# Minibinder design against a Cytophagales hemerythrin-like protein

The binder covers a largely helical face of a hemerythrin-like domain-containing protein from Cytophagales, where leucine and phenylalanine side chains lie among charged residues and neighbouring loops.

Target sequence: MKRHQSLIPFSKFHRSCLFLALIAKENAPDVKGYPTDLAGKIDYANSFYKQALQEHFAMESKLWNYVSSKSDLLKNIVMDLQIERNKLNDLFFALDQSRSAEILYELGDLFEKHVRKEERVLFQQIQKDLTEEELSEIPKLSA

Starting minibinder, 71 residues: MEEELRELAEELLKGLEDMLKEFKESGDDDPEFLEFMKNVIEKIKEADVEEGLKKIRFYSDFFIDFMNFGQ

At the outset, the binder's third helix lies across target L18, F19, L22 and P29, and its acidic residues pair with target R15, R116 and R120. All structures and binding effects here are computational predictions, not experimental measurements. Each candidate adds mutations to the running best, initially the starting minibinder.

## 1. F58Y+F62Y

The F58Y+F62Y variant's affinity is estimated to be close to that of the running best. Both third-helix rings gain a hydroxyl and lose contact with target K25, while binder Y62 forms a hydrogen bond to target E112. Gains and losses may cancel, and the pair is not kept.

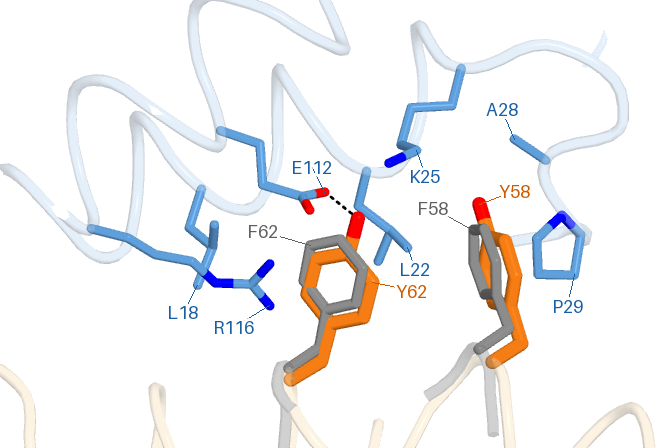
F58Y and F62Y near target L22, K25, P29 and E112, with old side chains gray, new ones orange and target residues blue. In every panel, a dashed line is a polar contact in that particular model; a bond that most other predictions lack is treated as absent in the text.

## 2. E32L

The predicted effect of E32L on binding is neutral. In the binder's second helix, leucine rests against target Y34, which the glutamate only grazes. The added hydrophobic contact appears to be worth little, so glutamate stays.

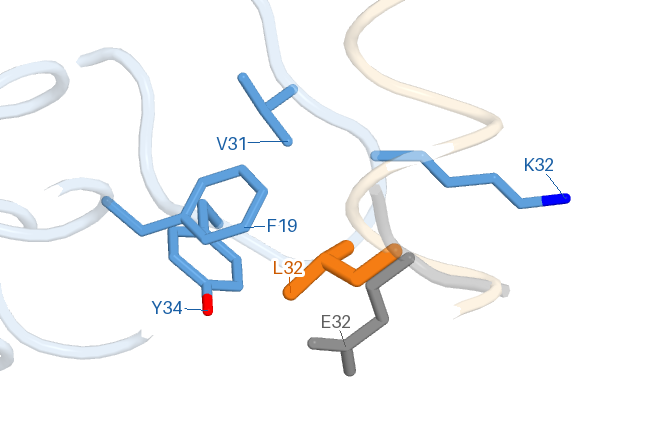
E32L beside target F19 and Y34.

## 3. F66L

In the model, F66L seems not to matter for binding. The smaller third-helix side chain still meets target R15 and F19, but loses target L18 and a backbone hydrogen bond to R15. New contacts elsewhere, including binder E35 pairing with target K32, may compensate. Phenylalanine stays.

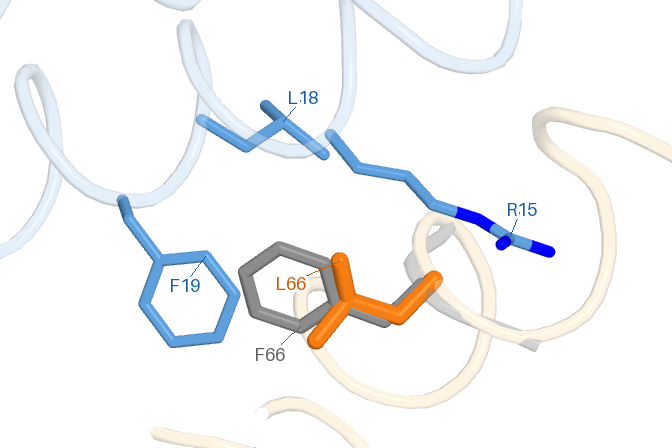
F66L with target R15, L18 and F19.

## 4. P31K+D65A

The P31K+D65A variant is predicted to associate as readily as the running best. Binder position 31, in the second helix, makes no lasting target contact either way. Alanine at binder position 65 gives up salt bridges to target R116 and R120, suggesting that these are dispensable here. Neither mutation is kept.

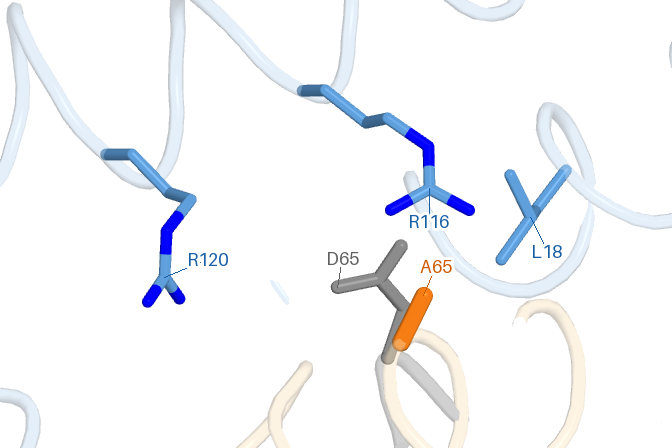
D65A near target L18, R116 and R120.

## 5. G70T

Set against the running best, G70T is indistinguishable in computed binding. In the binder's tail, glycine's backbone hydrogen bond to target S11 gives way to threonine touching target K12 and hydrogen-bonding to target R15. This looks like an even trade, and glycine stays.

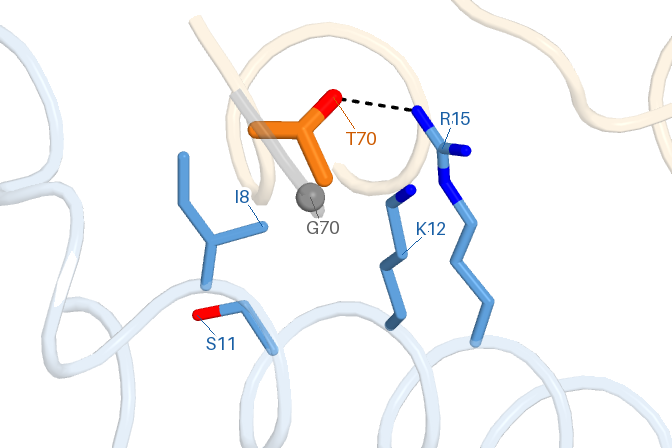
G70T near target S11, K12 and R15.

## 6. F62Y

The F62Y variant's affinity is estimated to be higher than that of the running best. The ring stays on target L18 and L22 and leaves K25, while its hydroxyl can donate a hydrogen bond to target E112. Tyrosine plausibly suits this border between hydrophobic and acidic surface. Since the same mutation brings no gain in candidate 1, F58Y probably offsets it there. F62Y is carried forward.

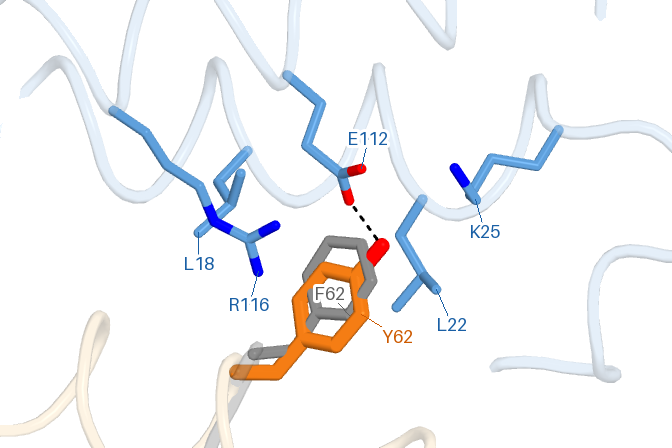
F62Y among target L18, L22, K25 and E112.

## 7. D61S+M67V

The predicted effect of D61S+M67V on binding is positive. In the third helix, serine hydrogen-bonds to target R116, which the aspartate hardly reaches, and valine brushes target R15, where methionine has no lasting contact. Binder F23 and F33 also settle against that R15. Either mutation could be responsible, and both are carried forward.

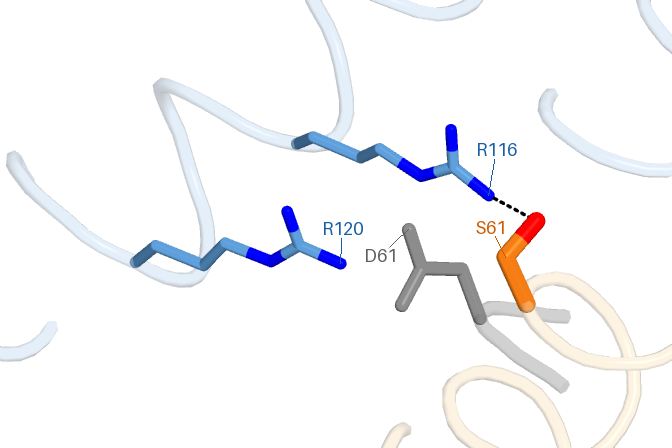
D61S near target R116 and R120.

## 8. E32A+F66M

In the model, E32A+F66M seems to hurt binding greatly. Alanine loses the binder glutamate's hydrogen bond and packing with target Y34. Methionine keeps target L18 and F19 but no longer lies against R15. Leucine is tolerated separately at each position, so neither original side chain looks essential, and the blame cannot be divided. Both mutations are dropped.

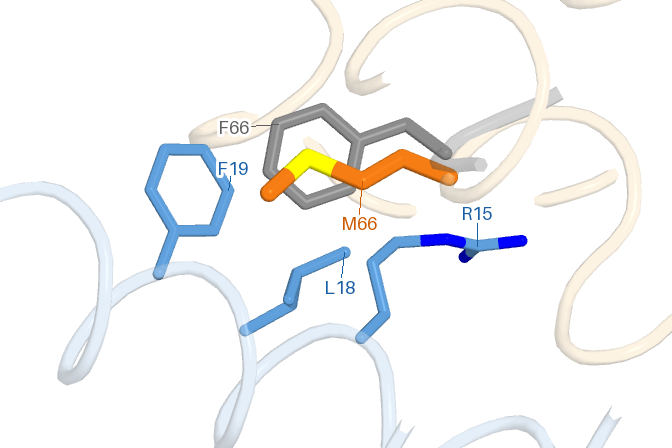
F66M with target R15, L18 and F19.

## 9. K54Y+K55M+N68E

The K54Y+K55M+N68E variant is predicted to associate more readily than the running best. The two third-helix lysines have little or no target contact, whereas tyrosine and methionine both rest on target P29, and the tyrosine hydrogen-bonds to the backbone of target N27. Binder E68 retains the backbone hydrogen bond to target R3. Covering the nonpolar proline ring may help, although no mutation is tested alone. All three are carried forward.

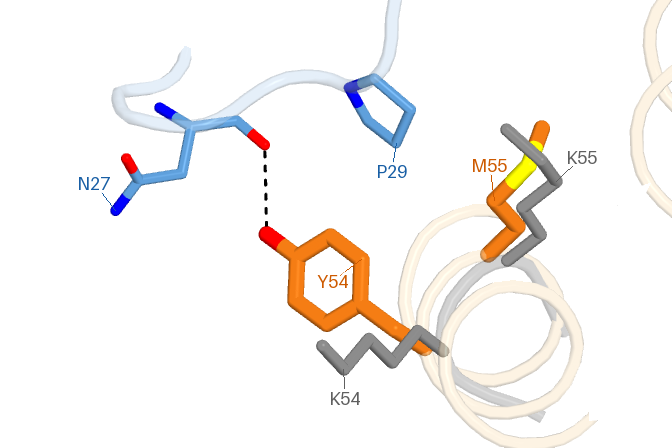
K54Y and K55M beside target N27 and P29.

## 10. M55Y+S61N+Y62K

Set against the running best, M55Y+S61N+Y62K is far inferior in computed binding. Binder Y55 still meets target P29, but binder N61 loses the serine's hydrogen bond to target R116. Binder K62 forms a salt bridge with target E112, yet leaves target L18 and brings positive charge close to R116. Lost packing and repulsion may outweigh the salt bridge. None of the three is kept.

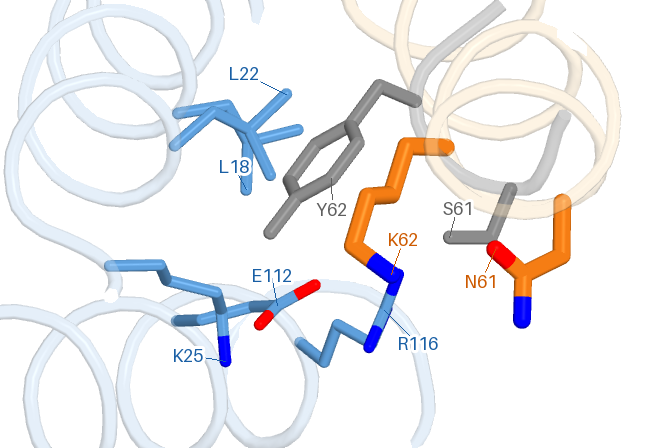
Y62K and S61N near target L18, L22, E112 and R116.

## 11. K43R

The K43R variant's affinity is estimated to be close to that of the running best. The second-helix lysine hydrogen-bonds to the backbone of target D30, while arginine only skims that residue. The bond appears to contribute little, and lysine stays.

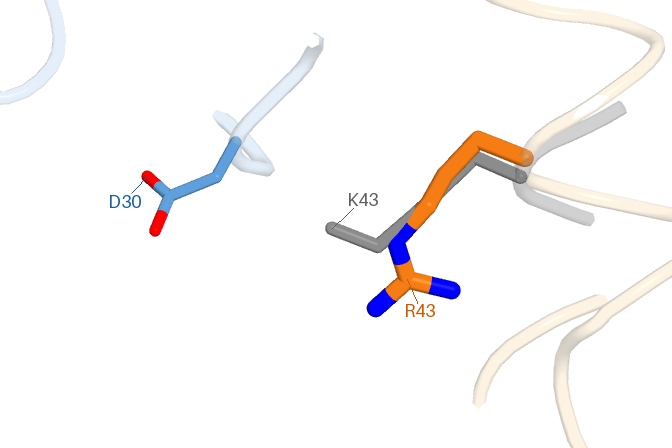
K43R beside target D30.

## 12. F33Y+Y62N

The predicted effect of F33Y+Y62N on binding is strongly negative. In the second helix, Y33 stays on target R15 and F19 and hydrogen-bonds to the backbone of target S16. The short binder N62 keeps target L22 but loses L18 and E112. Losing this ring is the likelier cause, echoing candidate 10, though F33Y may contribute. Both are dropped.

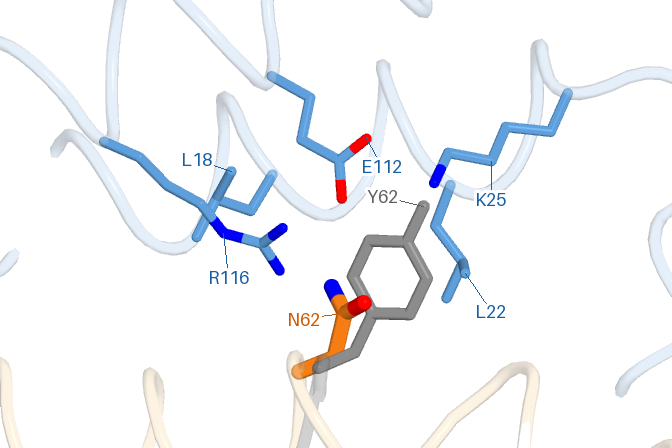
Y62N among target L18, L22 and E112.

## 13. M19A

In the model, M19A seems not to matter for binding. This first-helix position has no lasting target contact with either side chain. Salt bridges appear elsewhere, from binder E68 to target R3 and R120, without evident benefit. Methionine stays.

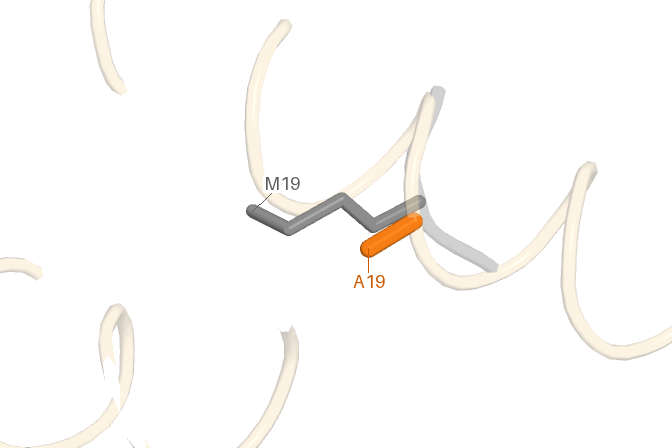
M19A, with no target residue close enough to be drawn.

## 14. Y59G+D65Y

The Y59G+D65Y variant is predicted to associate far less readily than the running best. The model cannot place it reliably, so its contacts are unknown. Glycine removes a ring lying on target L22, P29 and V31 and may loosen the third helix. Tyrosine puts bulk where binder D65 pairs with target R116 and R120, although candidate 4 argues against charge loss alone as the cause. Both are dropped.

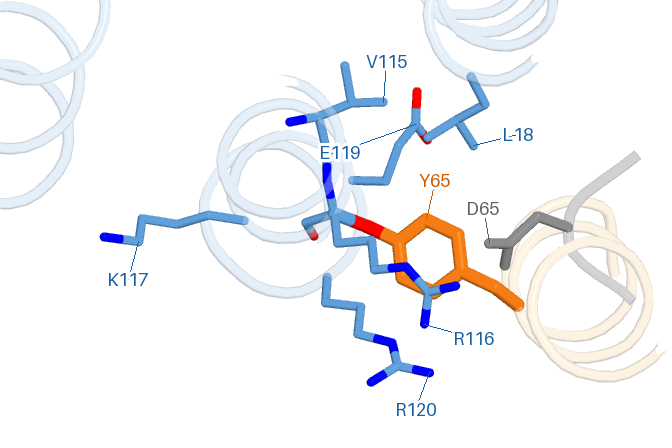
D65Y near target L18, R116 and R120.

## 15. F36Y+F69I

Set against the running best, F36Y+F69I is far inferior in computed binding. Binder Y36 touches the same target residues as the phenylalanine: F19, L22, V31 and Y34. In the tail, I69 loses target H14, L18 and V115. Isoleucine may underfill that site, or the new tyrosine hydroxyl may sit poorly among nonpolar groups. Neither is kept.

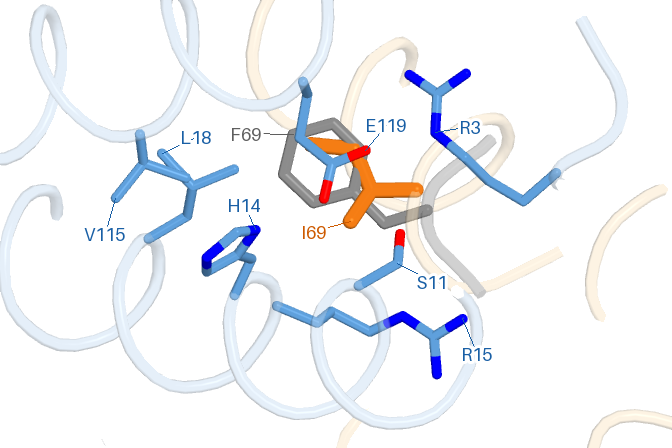
F69I among target H14, R15, L18, V115 and E119.

## 16. F33V+Y59L

The F33V+Y59L variant's affinity is estimated to be higher than that of the running best. Valine keeps target F19 but leaves R15 and S16. Leucine keeps target L22 and P29 but loses V31 and the hydrogen bond to P29's backbone. Binder E32 now meets target F19, and binder E35 and N39 reach target K32. The smaller side chains may let the second helix settle differently, but the contacts do not clearly explain the gain. Both are carried forward.

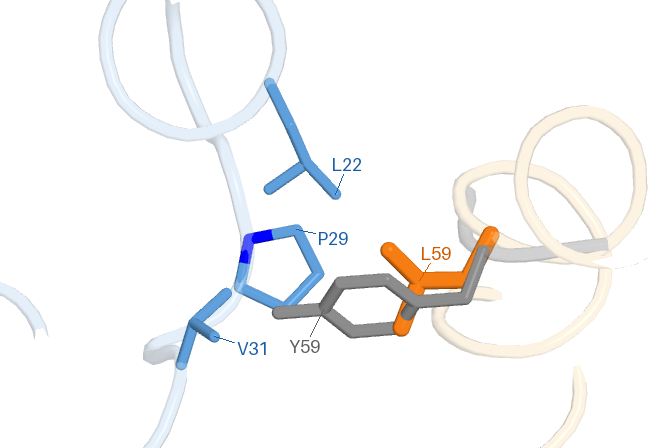
Y59L with target L22, P29 and V31.

## The final design

Candidate 16 is the overall best, carrying F33V+K54Y+K55M+Y59L+D61S+F62Y+M67V+N68E. It is predicted to bind far better than the start, with a confidently modelled interface.

Final sequence: MEEELRELAEELLKGLEDMLKEFKESGDDDPEVLEFMKNVIEKIKEADVEEGLYMIRFLSSYFIDFVEFGQ

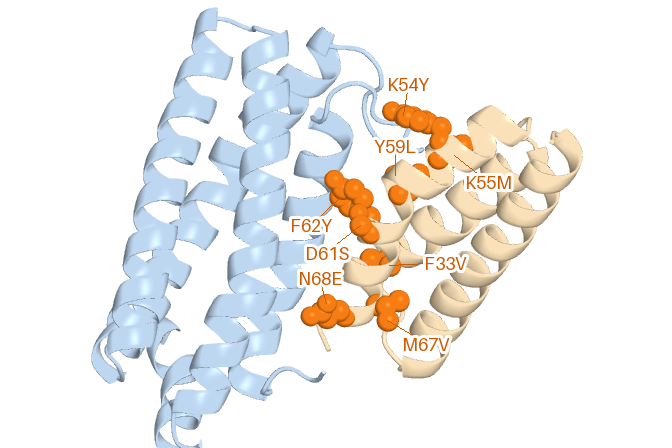
The final complex, with the target pale blue, the binder pale orange and side chains that differ from the start as orange spheres.

## What this target wants from a binder

The predictions favor hydrophobic cover over target L18, F19, L22 and P29, supplied by binder F36, F58, Y62, F66 and F69. The clearest preference is for tyrosine at binder position 62, whose ring covers the leucines while its hydroxyl reaches target E112. Aromatics are not needed everywhere: binder V33 and L59 are favored together, and leucine is tolerated at position 66.

Around this core, the favored combinations put binder Y54 and M55 near target P29, and a small hydrogen-bonding side chain, binder S61, at target R116. Binder D28, D30, D65 and E68 complement target arginines, although extra salt bridges do not reliably improve predicted binding.

The predictions argue against lysine or asparagine at binder position 62, and against E32A+F66M, Y59G+D65Y and F36Y+F69I. Each warning comes from mutations made together, so the cost of any single one remains uncertain.